# Fitting an antibody to a Rap1a immunity protein domain

A surface that mixes charged and greasy side chains poses a chemical problem: a binder must cover the hydrocarbon without burying polar groups that have no partner. The target here, a Rap1a immunity protein domain-containing protein from Marichromatium, presented such a surface across helices and loops. The binder was an antibody Fv, numbered sequentially along each chain.

Target sequence: MRSTPSLRQRLLTACLLPLLAAPALALERQDFDYETTRNLYNICSVPSGDAHAMTAALACRAFIEATMQYHDAVSAHEALEPLVCHPPKATLADAQAAFLDWAGKHADEGSLMDEVPVKGVVRALAERYPCR

Starting Fv: VH: QVQLQQSDAELVKPGASVKISCKASGYTFNFQAIHWVKQKPEQGLEWIGYIFPDFGITKYNEKFKGKATLTADKSSSTAYMQLNSLTSEDSAVYFCKMGIKGYWGQGTTLTVSS VL: DIVMTQSQKFMSTSLGNRVSVTCKASQNVGNSVAWFQQKPGQSPKTLIYSASSRASGVPDRFTGSGSGTDFTLTINNVQSEDLAEYFCQQSNDGPHTFGGGTKLEIK

Computed backbone of the complex, before any changes:
């Protein structure tokens, strides 16, 4: 049974744990294979000051836009129940923000973050823009 | 070609719970909503809710929140509806339906009798 | 809740005739309306989805029309097997409400 450390140790451990657990901040070439929702999260999380910021921003926006265009087209053409009911005024930037918020909340959930990234985008947007 | 096979009729006492199943065959289960519908004898149809099995996302008619719980098992292509705290008002035929295009199960008759 | 009204509970017709079953929504539901046929002791069968799209295997004598609030199922050349009850349903807003049904009798 692990003993609980002192308050100072807990604070120091907590600080070190975030530093050690944040390897997902590094953008990797494999992220652009789009195999998992975590790959897309890494791409969409690149800060605006990063050397790769323009490439990552374009990749993120293109992926989210394509996902939503396909969702909307298939729902309309194949008469499938839509999962996302996007309001007319919502923008691609709003969709990206919804994905980042959702993925941030679920960052430690491998069962969600290991899914293909179109599922992550749909889950995020379905939470933000549910159908009535 | 698509077929929805529901579980057999149930005769249960008030206060019990029941779990009705709906097994899909002949088509893709994962990308369609599975709807549940209630029909009392000689009466119309009431929409209970739906589930998207691949996502586990549900939507309920407010009237049935707390009464019905919708789940799915993707590996067996089966959707489930659990009905709790049964009363005589829950006696009905219950249908599952796949998608907007609407392939219907054969129905499951539930009789709640003291 | 959106109310779907089928004003005729019963309709009677003769073989070969044309009959129209109407359904009115209390609010605009776009084209998110389906029509179902139910024979005694059977499950419903989908005839029309998305207001006017015919389901697979449904004869072309069944047509759906309308949008917004007013919807019509038209049965041309009525056959003896069309003796059934017909329901509309909207799926634009939850709860996805049904009409009260229209029973078609054949003289």
């Amino acid at each position: 049974m692990r003993s609980t450390p002192s308050l100072r140790q807990r604070l120091l451990t907590a600080c070190l744990l975030p530093l050690l657990a944040a390897p997902a901040l590094a953008l990797e070439r494999q992220d652009f294979d789009y195999e998992t929702t975590r790959n897309l999260y890494n791409i969409c999380s690149v800060p605006s000051g990063d050397a790769h910021a323009m490439t990552a921003a374009l990749a993120c926006r293109a992926f989210i836009e394509a996902t939503m265009q396909y969702h909307d087209a298939v729902s309309a053409h194949e008469a499938l129940e839509p999962l996302v009911c996007h309001p007319p005024k919502a923008t691609l930037a709003d969709a990206q923000a919804a994905f980042l918020d959702w993925a941030g909340k679920h960052a430690d959930e491998g069962s969600l973050m290991d899914e293909v990234p179109v599922k992550g985008v749909v889950r995020a947007l379905a939470e933000r823009y549910p159908c009535r | 070609q698509v077929q929805l096979q529901q579980s057999d009729a149930e005769l249960v006492k008030p206060g019990a719970s029941v779990k009705i199943s709906c097994k899909a065959s002949g088509y893709t289960f994962n990308f369609q909503a599975i709807h549940w519908v209630k029909q009392k004898p000689e009466q119309g149809l009431e929409w209970i809710g739906y589930i998207f099995p691949d996502f586990g996302i549900t939507k309920y008619n407010e009237k049935f929140k707390g009464k019905a719980t919708l789940t799915a098992d993707k590996s067996s292509s089966t959707a489930y509806m659990q009905l709790n705290s049964l009363t005589s008002e829950d006696s009905a035929v219950y249908f599952c339906k796949m998608g907007i295009k609407g392939y219907w199960g054969q129905g499951t008759t539930l009789t709640v009798s003291s | 809740d959106i109310v779907m009204t089928q004003s005729q509970k019963f309709m009677s017709t003769s073989l070969g005739n044309r009959v129209s079953v109407t359904c009115k929504a209390s609010q605009n539901v776009g084209n998110s309306v389906a029509w179902f046929q139910q024979k005694p002791g059977q499950s419903p069968k989908t005839l029309i989805y998305s207001a006017s799209s015919r389901a697979s295997g449904v004869p072309d004598r069944f047509t759906g029309s309308g949008s917004g609030t007013d919807f019509t199922l038209t049965i041309n050349n009525v056959q003896s097997e069309d003796l059934a009850e017909y329901f509309c349903q909207q799926s634009n807003d939850g709860p996805h409400t049904f009409g009260g049904g229209t029973k078609l009798e054949i003289k």

All structures and binding effects came from calculation, not experiment.

Initially, heavy Phe52 and Phe55 rested on target Leu83, heavy Ile100 lay along target Ala79, Leu80 and Glu81, and heavy His35 hydrogen-bonded to Glu81. Light CDR-L3 met the target's terminal Arg132. Each trial mutated the running best and was compared with it.

## Trial 1: heavy Q32V + F52Y

Heavy Q32V + F52Y left predicted binding about unchanged, and the starting design stayed. In CDR-H2, Tyr52 kept phenylalanine's packing on target Glu81 and Leu83 and added a hydrogen bond to the Glu81 backbone. In CDR-H1, Val32 only grazed target Leu80, as glutamine had. The extra bond brought this pair no evident gain.

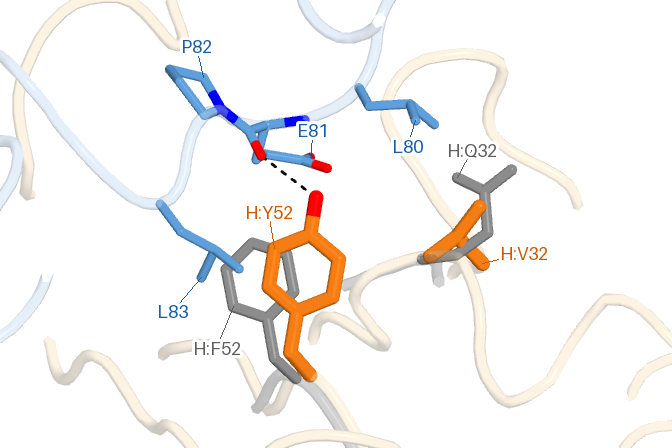
Heavy F52Y and Q32V beside target Leu80 to Leu83, with old side chains gray, new ones orange and target residues blue. Here and below, any dashes link polar atoms that lie close in one sampled model; the text counts only contacts that most of the models share.

## Trial 2: heavy F52L + G99A

The calculation strongly disfavored heavy F52L + G99A. No reliable binding pose emerged. Leucine removed the ring that had covered target Glu81 and Leu83, while alanine added a methyl at a CDR-H3 position without steady target contact. Either could have been responsible.

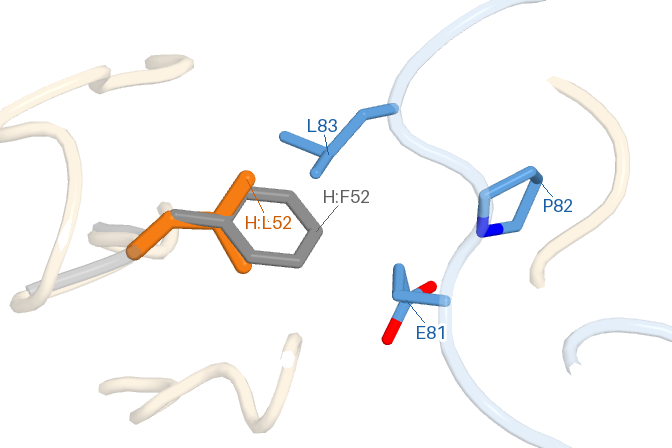
Heavy F52L, overlaid on the earlier pose, near target Glu81, Pro82 and Leu83.

## Trial 3: heavy F29Y + F52Y, light H96R

Heavy F29Y + F52Y with light H96R gave a better predicted binder, which became the running best. Light His96 had scarcely reached target Glu81, but the longer, positively charged arginine formed a salt bridge with it. Heavy Tyr52 again bonded to the Glu81 backbone, and heavy Tyr29 made no steady contact. The salt bridge was a plausible source of the gain, though it was not tested alone.

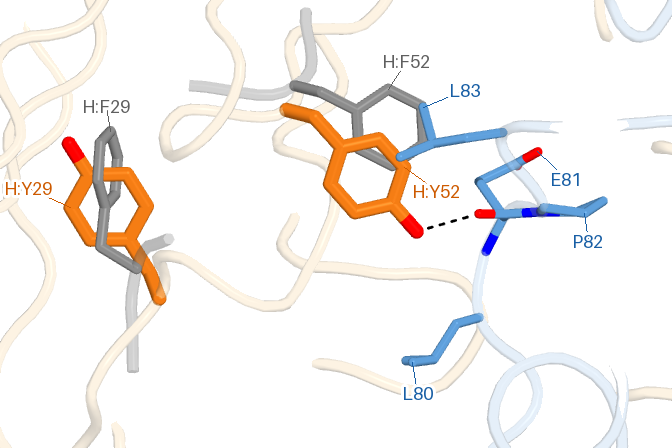
Heavy F52Y and F29Y with target Leu80 to Leu83.

## Trial 4: heavy Q32V + A33N

Heavy Q32V + A33N was disfavored by the calculation. Val32 preserved contact with target Leu80, and Asn33 replaced alanine's packing on target Glu81 with a hydrogen bond. However, heavy His35, Tyr50 and Tyr52 all lost packing against that glutamate, suggesting that the larger side chain disturbed its surroundings.

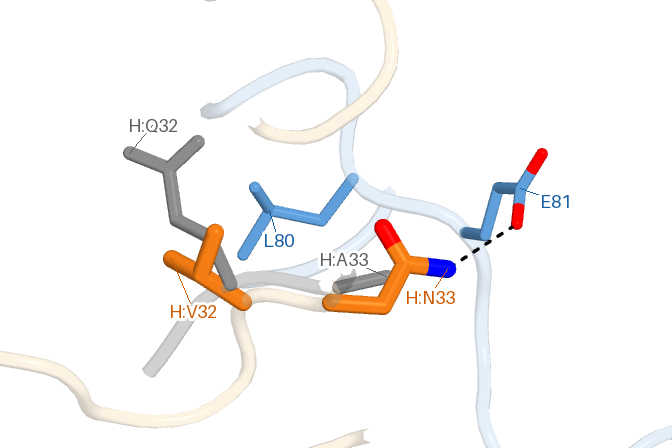
Heavy A33N and Q32V beside target Leu80 and Glu81.

## Trial 5: heavy N30I + I100L, light S91Y

Heavy N30I + I100L with light S91Y was favored and carried forward. Leu100 still lay along target Ala79 to Glu81, but now made a backbone-to-backbone hydrogen bond with Ala79, perhaps because moving the side-chain branch outward let the backbones approach. Heavy Ile30 and light Tyr91 newly brushed target Lys119 and Glu81, respectively. Heavy Tyr29 also settled onto target Val74 and Glu78, and heavy Phe31 onto Tyr70, although some packing around Glu81 was lost.

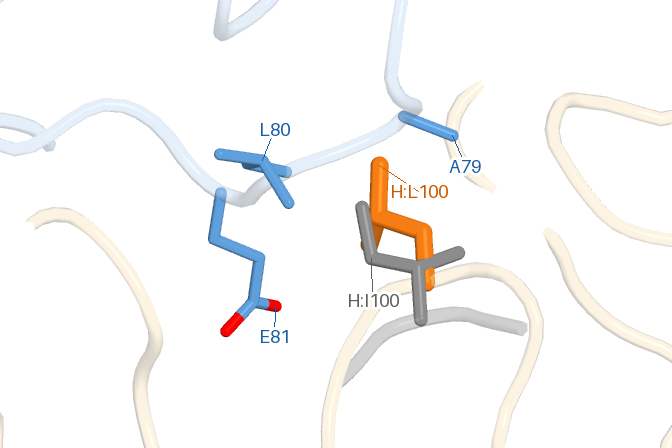
Heavy I100L against target Ala79, Leu80 and Glu81.

## Trial 6: heavy Y29L + Y52L + I57Q

Heavy Y29L + Y52L + I57Q made a far poorer predicted binder. The complex could not be modelled with confidence. Tyr29 had covered target Val74 and Glu78, Tyr52 had bonded to the backbone of target Glu81 and Pro82, and both Tyr52 and Ile57 had touched target Leu83. Losing two rings while making position 57 polar probably removed too much support.

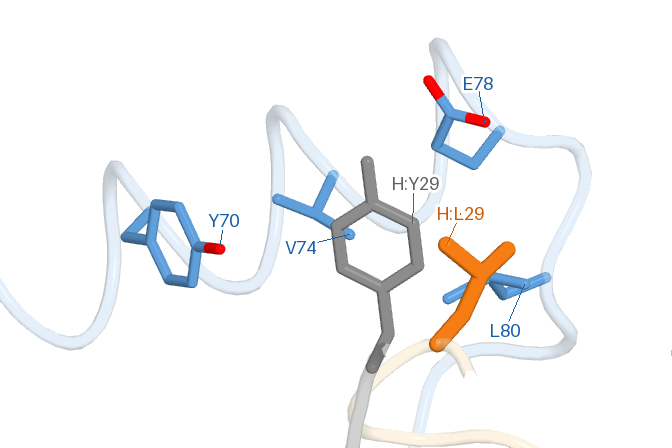
Heavy Y29L, overlaid on the earlier pose, near target Tyr70, Val74, Glu78 and Leu80.

## Trial 7: heavy I57V, light G94Y

Heavy I57V with light G94Y was heavily disfavored. The shorter heavy Val57 nearly lost hold of target Leu83. Light Tyr94 packed on target Arg132, which glycine had only skimmed, but light Asp93 lost its packing there and heavy Lys59 lost a hydrogen bond to that residue's backbone. The ring may have displaced existing partners.

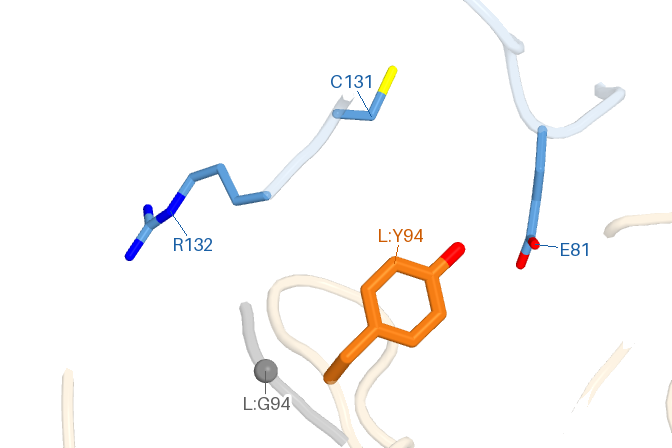
Light G94Y with target Glu81, Cys131 and Arg132.

## Trial 8: heavy Q32Y + Y52W + F55Y

Heavy Q32Y + Y52W + F55Y made little difference to the prediction and was not kept. Trp52 traded tyrosine's hydrogen bonds for broader packing across target Glu81, Pro82 and Leu83. Tyr55 retained phenylalanine's contacts with target Leu83, Lys119, Val122 and Arg123, while Tyr32 remained at the fringe of target Leu80. Positions 52 and 55 apparently had room for other aromatic rings.

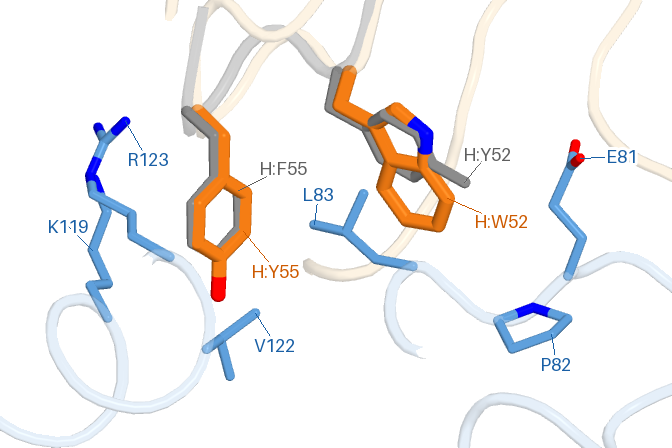
Heavy F55Y and Y52W with target Glu81 to Leu83, Lys119, Val122 and Arg123.

## Trial 9: light N92Y + G94S

The calculation favored light N92Y + G94S, making it the running best. Tyr92 packed on target Arg132, where asparagine had made only glancing contact; an aromatic face suits arginine's flat, charged end. Ser94 stayed peripheral, like glycine. Light Arg96 gained a hydrogen bond to the Arg132 backbone as heavy Lys59 lost one.

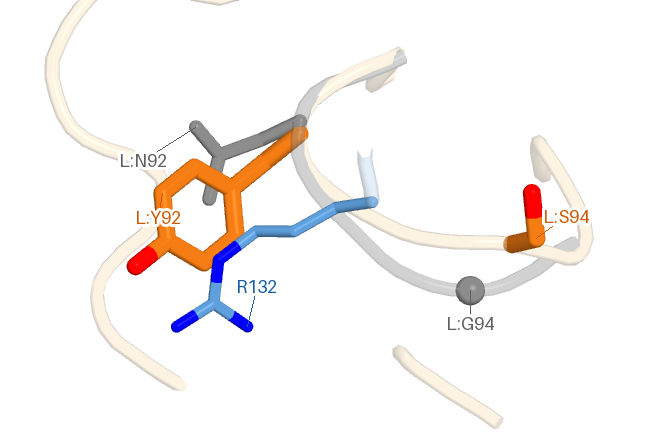
Light N92Y and G94S beside target Arg132.

## Trial 10: heavy Q32R + Y52F + F55G

Heavy Q32R + Y52F + F55G was a much poorer predicted binder. It yielded no dependable pose. Glycine deleted the ring spanning target Leu83, Lys119, Val122 and Arg123, probably the largest loss. Phe52 also lacked tyrosine's hydrogen-bonding hydroxyl, and Arg32 put a charge where glutamine had touched target Leu80.

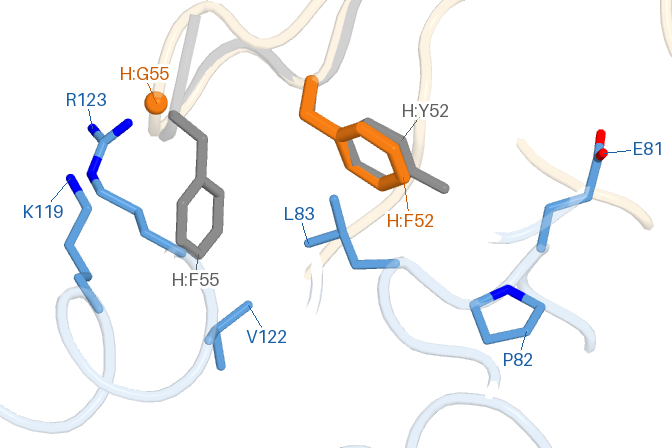
Heavy F55G and Y52F, overlaid on the earlier pose, near target Glu81 to Leu83, Lys119, Val122 and Arg123.

## Trial 11: heavy F31L + Y52R, light Y91L

Heavy F31L + Y52R with light Y91L was strongly disfavored. Heavy Phe31 had nestled among target Tyr70, His71, Val74, Leu83 and Val122, whereas leucine reached only Leu80. Heavy Arg52 kept contact with Leu83 and the Glu81 backbone bond, but lost the bond to Pro82. Light Leu91 lost touch with the target, and heavy Tyr29 lost its packing. Vacating the largely hydrophobic patch under Phe31 was likely costly.

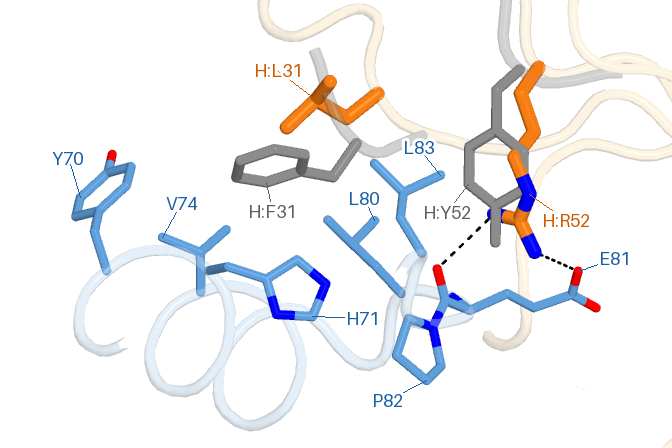
Heavy F31L and Y52R with target Tyr70, His71, Val74 and Leu80 to Leu83.

## Trial 12: heavy I30K + Q32G + Y52F

A poorer predicted binder resulted from heavy I30K + Q32G + Y52F. Phe52 packed on target Glu81 and Leu83 but could not make tyrosine's backbone bonds. Lys30 lost isoleucine's faint contact with target Val118 and Lys119, and Gly32 hardly met target Leu80. Between them, heavy Phe31 slipped off target His71 and Val122, hinting that its neighbors helped position it.

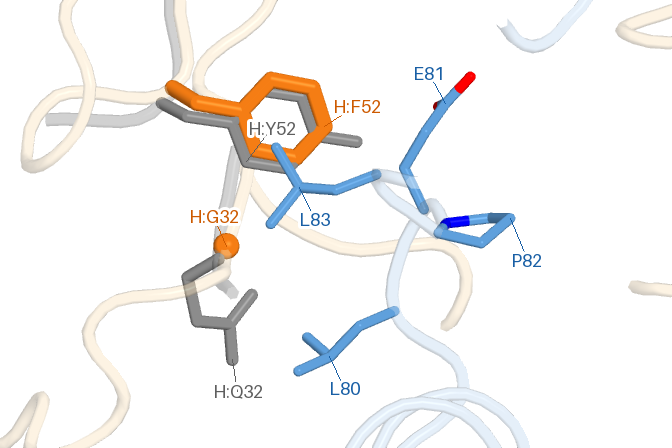
Heavy Y52F and Q32G beside target Leu80 to Leu83.

## Trial 13: heavy Y52L, light Y91S + S94G

Heavy Y52L with light Y91S + S94G was disfavored by a wide margin. Heavy Leu52 still touched target Leu83 but lost both backbone bonds. The light mutations restored starting residues: Ser91 left target Glu81, and Gly94 still skimmed target Arg132. Those contacts had been faint, so suspicion fell mainly on losing Tyr52.

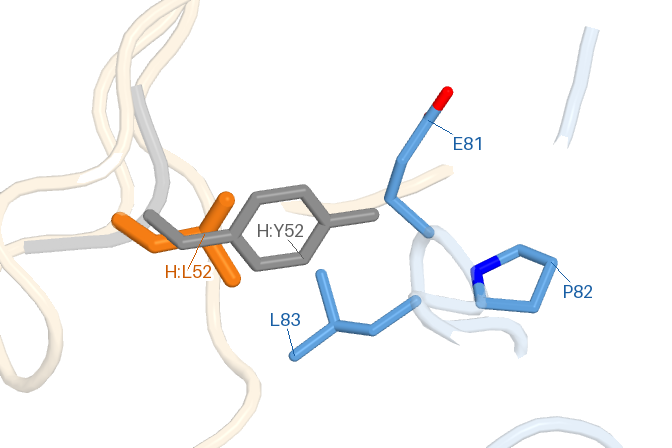
Heavy Y52L with target Glu81, Pro82 and Leu83.

## Trial 14: heavy H35Y + Y52P + G99K

The calculation strongly disfavored heavy H35Y + Y52P + G99K. No convincing pose was found. His35 and Tyr52 had both hydrogen-bonded to target Glu81, and Gly99 had just reached target Ala79. Extra bulk at 35 and 99 may have crowded this loop, while proline could not replace tyrosine's bonds.

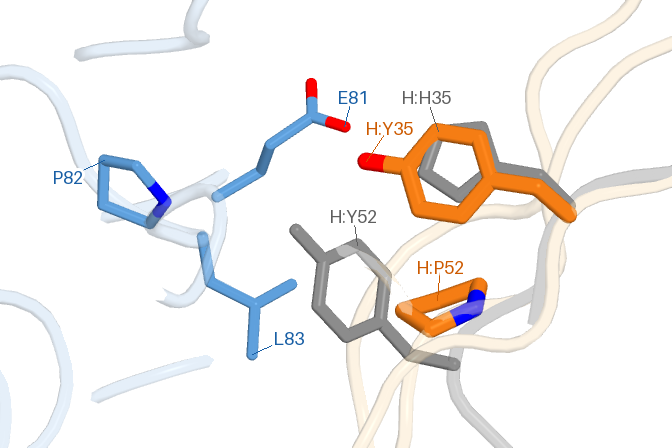
Heavy Y52P and H35Y, overlaid on the earlier pose, near target Glu81, Pro82 and Leu83.

## Trial 15: heavy Y52P, light Y49I + D93G

Heavy Y52P with light Y49I + D93G gave a far poorer predicted binder. Heavy Pro52 retained contact with target Leu83 but neither backbone bond. In the light framework, Ile49 scarcely reached target Ala79, which tyrosine had covered. Light Gly93, like aspartate, only brushed target Arg132. The two lost rings offered the likeliest explanation.

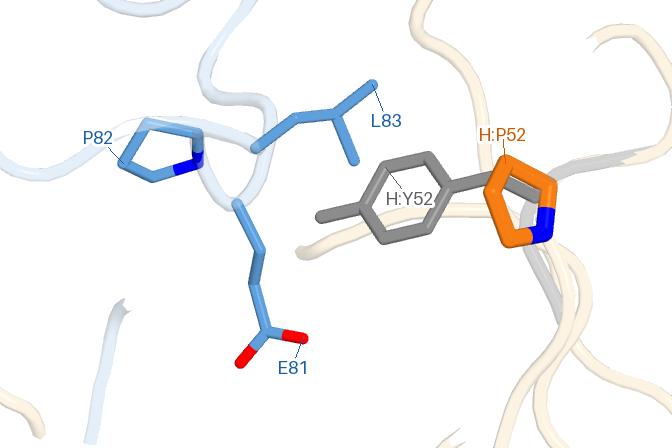
Heavy Y52P beside target Glu81, Pro82 and Leu83.

## The resulting design

The best design came from trial 9 and was a far better predicted binder than the start, with a confidently modelled interface. It carried heavy F29Y + N30I + F52Y + I100L and light S91Y + N92Y + G94S + H96R.

Final Fv: VH: QVQLQQSDAELVKPGASVKISCKASGYTYIFQAIHWVKQKPEQGLEWIGYIYPDFGITKYNEKFKGKATLTADKSSSTAYMQLNSLTSEDSAVYFCKMGLKGYWGQGTTLTVSS VL: DIVMTQSQKFMSTSLGNRVSVTCKASQNVGNSVAWFQQKPGQSPKTLIYSASSRASGVPDRFTGSGSGTDFTLTINNVQSEDLAEYFCQQYYDSPRTFGGGTKLEIK

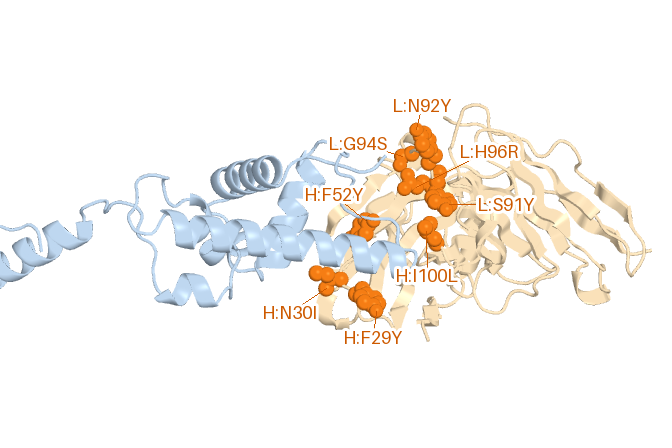
The final complex, with the target pale blue, the binder pale orange and mutated side chains as orange spheres.

## What this target wants

The predictions favored aromatic cover over target Leu83 and the nearby helices, supplied by heavy Phe31, Tyr52 and Phe55, with Tyr29 and Ile57 alongside. At heavy 52, tyrosine combined packing with backbone hydrogen bonds, and tryptophan appeared tolerable. Target Glu81 was best served by heavy His35 and a positive partner, light Arg96. Target Ala79 suited heavy Leu100 and light Tyr49, while target Arg132 suited a ring at light 92 with a small residue at 94.

The calculation disfavored every variant with leucine, proline or arginine at heavy 52, as well as those removing the rings at heavy 31 or 55, or adding bulk at heavy 33, 35 or 99 or a ring at light 94. Because mutations always came in groups, these preferences remained inferences about individual positions.